The target is a cation transporter dimerization domain-containing protein from Nitrososphaerota incertae sedis, possibly a single domain of it: MSQARKDVPKDSKIYEIASDVPGVMGVHNVSHYTSDQMHYVSLHVMVSREMNLEQAHKISEEIEQKIFATIPDINHVTIHLEPHIAIPTTLKSDYKKTDQKILEILKEYGEIKKIGNIVTLYFDDLLKIDIDCSFDKDLTIESVHDLTSQIEQKIRGQFKNSVITIHPEPF

The starting binder is an 83-residue minibinder: GLPEEVRRRLARILREIRRDPEEFRRNLPAYAERVGPILAEAIREYLAGRLSIRDFIRVLIAYAARKYGNPEEADEVFEALTQ

The site spans target strands bearing hydrophobic V119, L121 and F123 and charged K128 and D130, a loop from I85 to L91, and a helix presenting Y95 and D99. The binder meets it with helices 3, 4 and 5. Every structure and binding outcome here is a computational prediction, not a measurement. Changes always refer to the binder, and the parent sequence is the best design so far.

## Design 1

Modelling E45R+R50K+Y63V suggests much poorer binding, with no reliable pose. In the parent sequence, E45 makes no steady contact, R50 grazes target I85, and Y63 rests against target V119. Valine may be too short to replace that ring, but the charge reversal at 45 could also matter.

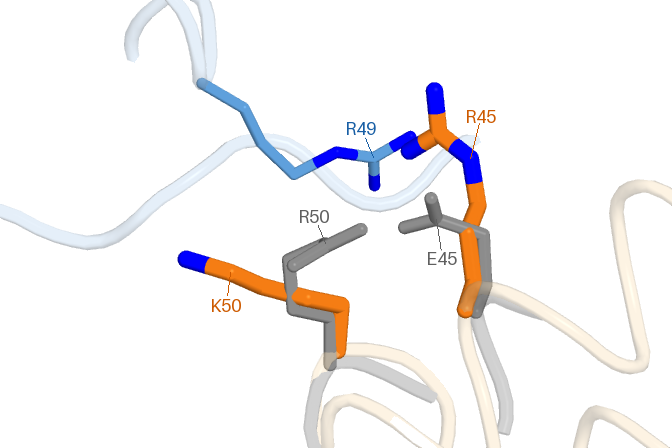
E45R and R50K on the parent's pose near target R49, with old side chains gray, new ones orange and target residues blue. These views use one predicted model apiece and draw its polar contacts as dashes; the text follows the consensus of the predictions, so the two can differ.

## Design 2

I38D+A62V is predicted to lower affinity sharply, and its placement is uncertain. I38, in helix 3, lies against target L121, F123, K128 and D130, while A62, in helix 4, meets target P88 and L121. Aspartate would bring negative charge to a largely hydrophobic patch beside an acid, and valine may crowd position 62. Either could be responsible.

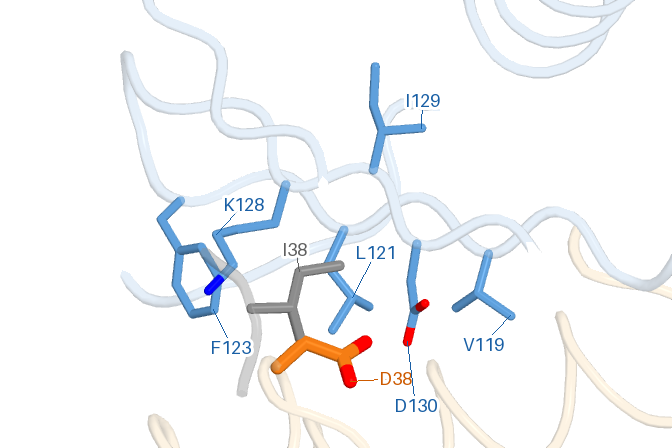
I38D with target V119, L121, F123, K128, I129 and D130.

## Design 3

The modelled affinity of R66F+E72D+A74E is far below that of the parent sequence, and no dependable pose emerges. R66, in helix 4, forms a salt bridge with target D99 and hydrogen bonds to the backbone and side chain of target T120. Phenylalanine can do none of this. In helix 5, A74 sits against target T90 and E72 only brushes the loop, but their changes may contribute too.

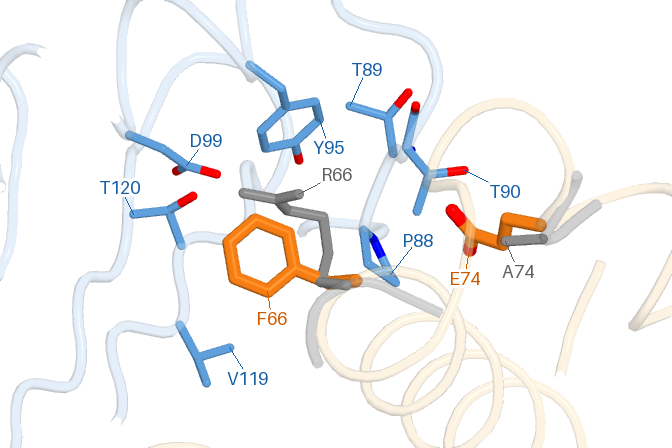
R66F and A74E on the parent's pose, near target T90, Y95, D99 and T120.

## Design 4

I'd call R58M+A62I a heavy loss in predicted binding, with no trustworthy pose. Both original residues touch target P88. A second branched side chain at 62 hints at limited room, although the simultaneous loss of R58 leaves that unproven.

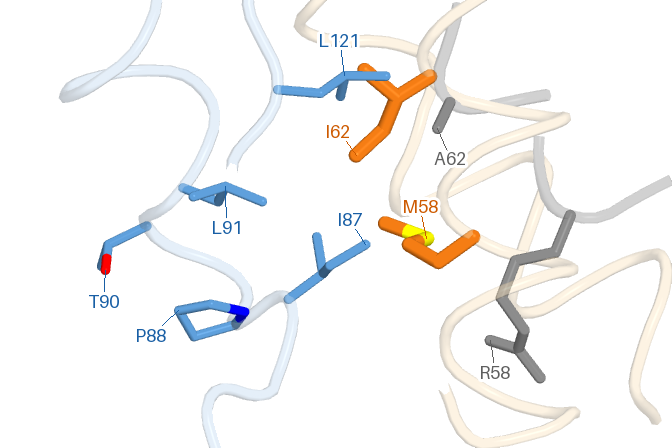
A62I and R58M with target I87, P88, T90, L91 and L121.

## Design 5

Modelling E45D suggests better binding. The helix 3 glutamate has no steady partner, whereas aspartate lies against target I85. The charge is unchanged, so the shorter side chain probably fits this edge better. This design becomes the parent sequence.

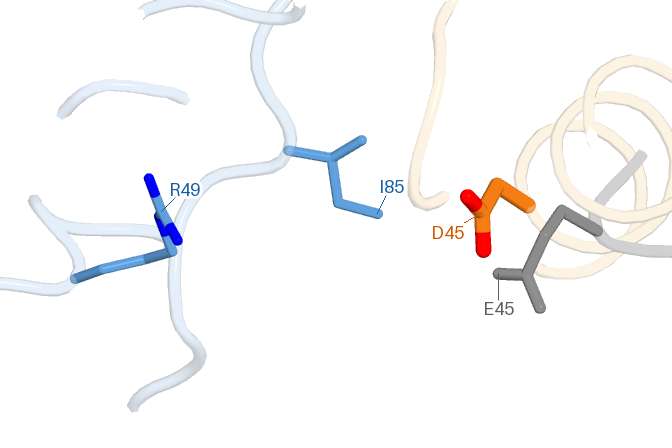
E45D with target R49 and I85.

## Design 6

P37A+E41D is predicted to enhance affinity. P37 rests on target D130 and T165; alanine keeps the T165 contact and forms a backbone hydrogen bond to D130, plausibly through the amide hydrogen that proline lacks. D41 preserves the salt bridge to target K128, and binder I38 now reaches target V119. The two contributions cannot be separated, and both changes carry forward.

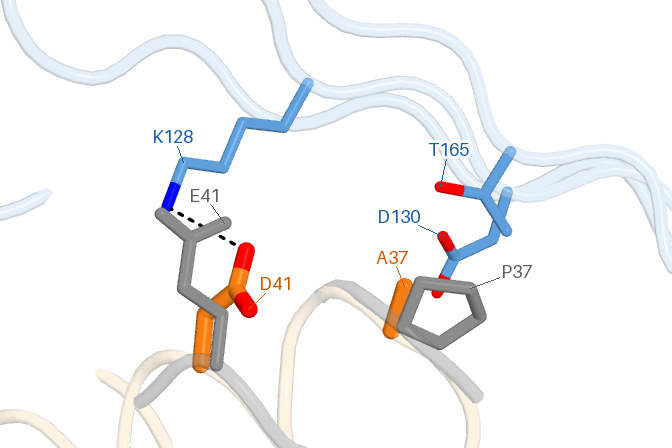
P37A and E41D with target K128, D130 and T165.

## Design 7

With R66W, computed affinity falls far below that of the parent sequence, and the pose becomes unreliable. This single change isolates position 66. Tryptophan is bulky and uncharged, so it probably cannot reproduce arginine's combined hold on target D99 and T120.

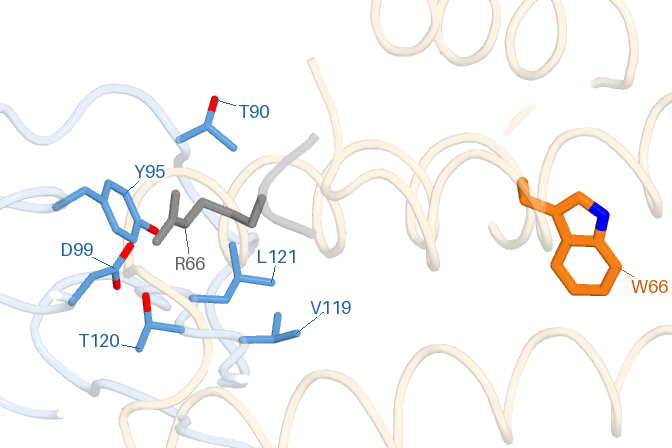
R66W on the parent's pose, near target Y95, D99 and T120.

## Design 8

I'd call V35P+I43V a loss for predicted binding. Neither loop position 35 nor helix 3 position 43 steadily touches the target, before or after. The contacts do not explain the result.

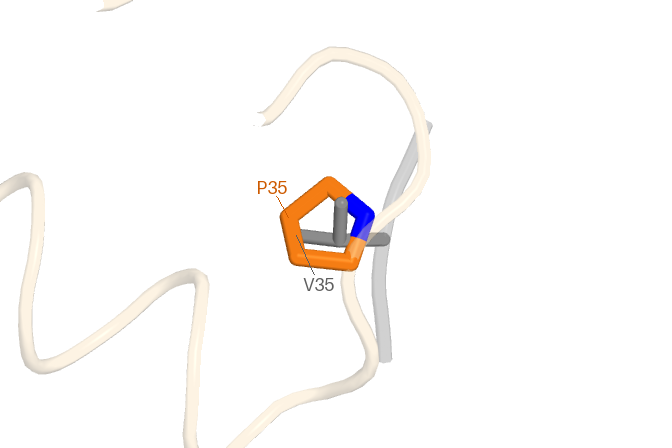
V35P, with no target residue close enough to draw.

## Design 9

Modelling Y63K+P71S suggests much poorer binding and leaves the binder's position unresolved. Lysine replaces the ring against target V119 with a flexible, charged chain. Serine replaces a proline that nestles against target T90 and hydrogen bonds to it through the backbone. Either change could loosen the interface.

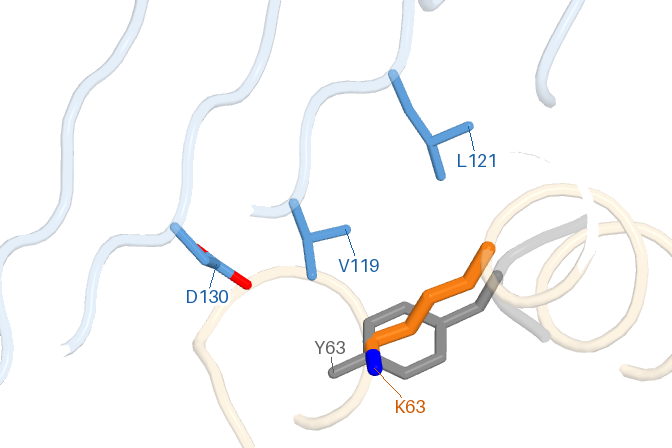
Y63K with target V119, L121 and D130.

## Design 10

I38T is predicted to lower affinity greatly. Isoleucine contacts target V119, L121, F123, K128 and D130. Threonine keeps the backbone bond to D130 and adds another hydrogen bond there, but retains packing only with F123. The pose shifts, and binder R66 and P71 each lose a contact with target T90. The extra bond apparently cannot replace the hydrophobic contact.

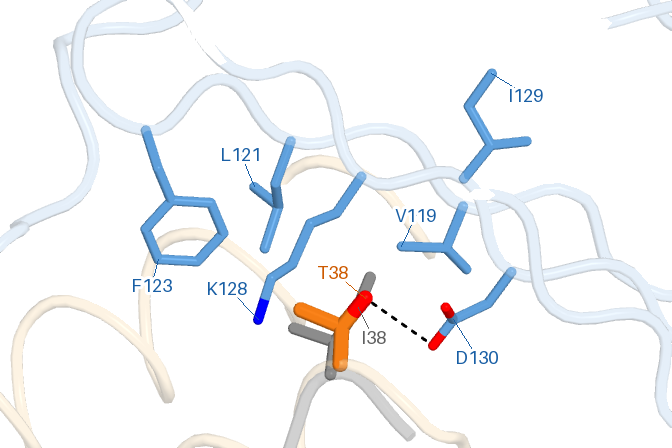
I38T with target V119, L121, F123, K128, I129 and D130.

## Design 11

The modelled affinity of A37Y+K67Y is much lower than that of the parent sequence. Both tyrosines keep the earlier contacts and add more: Y37 reaches target V163, and Y67 touches and hydrogen bonds to target N117. Binder R66 loses contact with target T90, but the contacts offer little explanation for so large a drop.

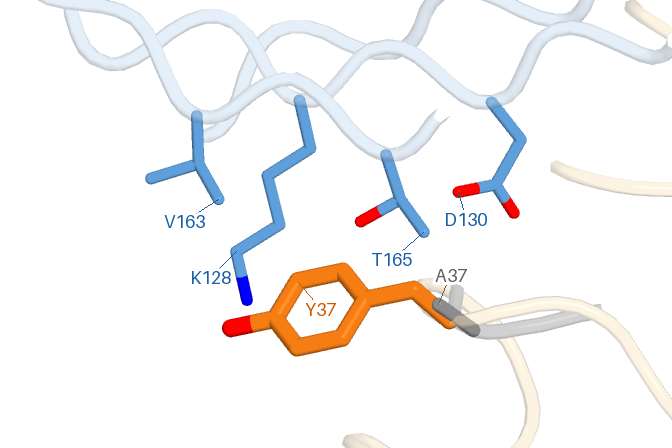
A37Y with target K128, D130, V163 and T165.

## Design 12

I'd call A62G a loss in computed binding. Alanine's methyl group sits against target P88 and L121, while glycine only grazes T90 and L121. Binder R66 also leaves target T90. Glycine probably opens a gap and may weaken helix 4. Together with the valine and isoleucine designs, this suggests an alanine-sized space.

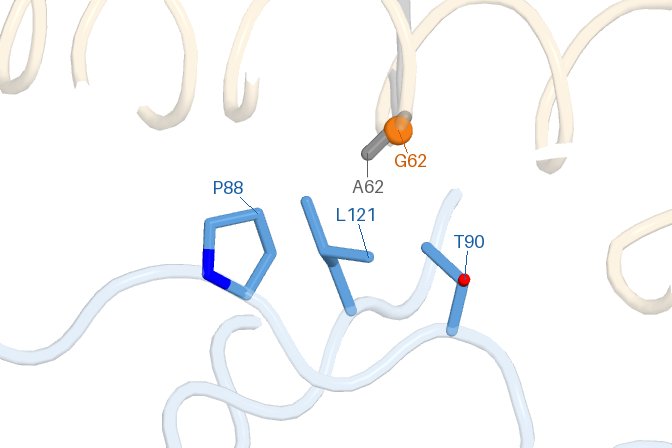
A62G with target P88, T90 and L121.

## Design 13

Modelling L39E+I43V+N70A suggests better binding. None of these positions steadily contacts the target, before or after, so the effect is presumably indirect. Binder I38 trades target V119 for I129, Y63 gains a hydrogen bond to target D130, and P71 reaches target L91. I43V also appears in the weaker design 8, and no single change can take the credit. All three enter the parent sequence.

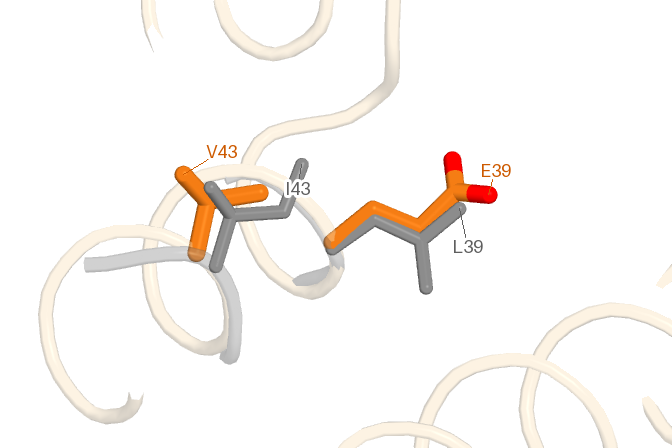
L39E and I43V, with no target residue close enough to draw.

## Design 14

R66H is predicted to lower affinity. Histidine keeps contact with target Y95, L121 and the T120 backbone, but loses the D99 salt bridge, the T120 side-chain bond and the T90 contact. Binder Y63, K67 and D75 gain contacts, while I38, A62 and P71 each lose one. Partial retention of arginine's role may explain why the loss is milder than with tryptophan.

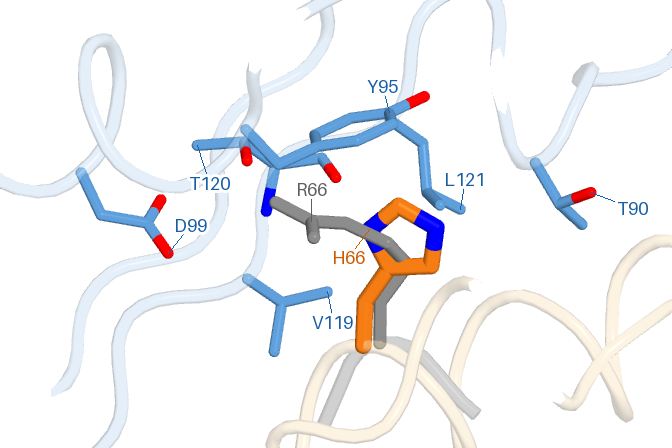
R66H with target T90, Y95, D99, T120 and L121.

## Design 15

For I38V+L51H+R66D, computed affinity is far below that of the parent sequence, with no credible pose. Valine shortens the hydrophobic anchor at 38, histidine replaces a loop leucine touching target I85, and aspartate puts a like charge near target D99. Any of these could hurt.

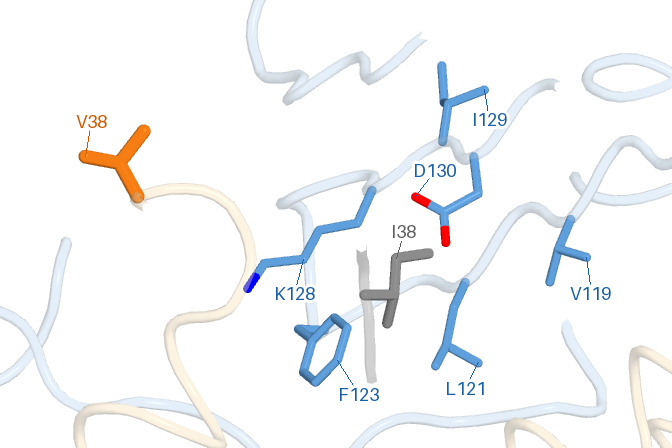
I38V on the parent's pose, near target L121, F123, K128, I129 and D130.

## Design 16

I'd call G36Y+P71V a loss for expected binding. G36 only skims target D130, whereas tyrosine touches target D132 and H167 and hydrogen bonds to D132. V71 still meets target T90 and L91 but lacks the backbone bond to T90. Binder I38 loses target F123 and I129, and R66 loses T90. New contacts at the edge seem not to repay these losses.

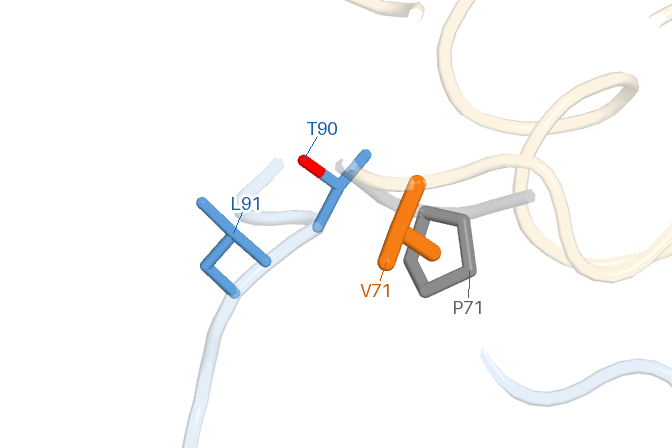
P71V with target T90 and L91.

## What the predictions favor

Design 13 is the best overall, carrying P37A+L39E+E41D+I43V+E45D+N70A. Its modelled interface is confident, and its predicted binding is far better than that of the starting binder.

Its sequence is: GLPEEVRRRLARILREIRRDPEEFRRNLPAYAERVGAIEADAVRDYLAGRLSIRDFIRVLIAYAARKYGAPEEADEVFEALTQ

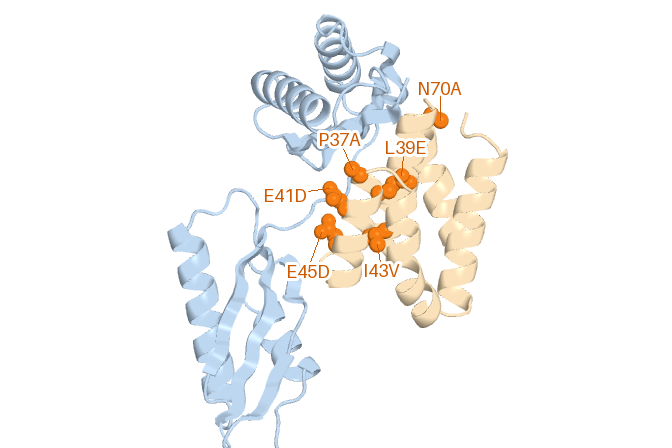
The final complex, with the target pale blue, the binder pale orange and side chains that differ from the start as orange spheres.

Single changes give the clearest guidance. The predictions favor hydrophobic isoleucine at 38 against target L121 and F123, arginine at 66 to bridge target D99 and T120, and small alanine at 62 against target P88 and L121. At 45, aspartate beside target I85 outperforms glutamate.

Grouped changes give weaker support for alanine at 37 with its backbone bond to target D130, an acid at 41 facing target K128, tyrosine at 63 by target V119 and D130, and proline at 71 against target T90.

The predictions argue against polar residues at 38, any tested replacement of R66, and glycine or probably branched residues at 62. Designs adding tyrosines around the edge gain contacts yet are predicted to bind more weakly, so preserving the central interactions appears more valuable than enlarging the interface.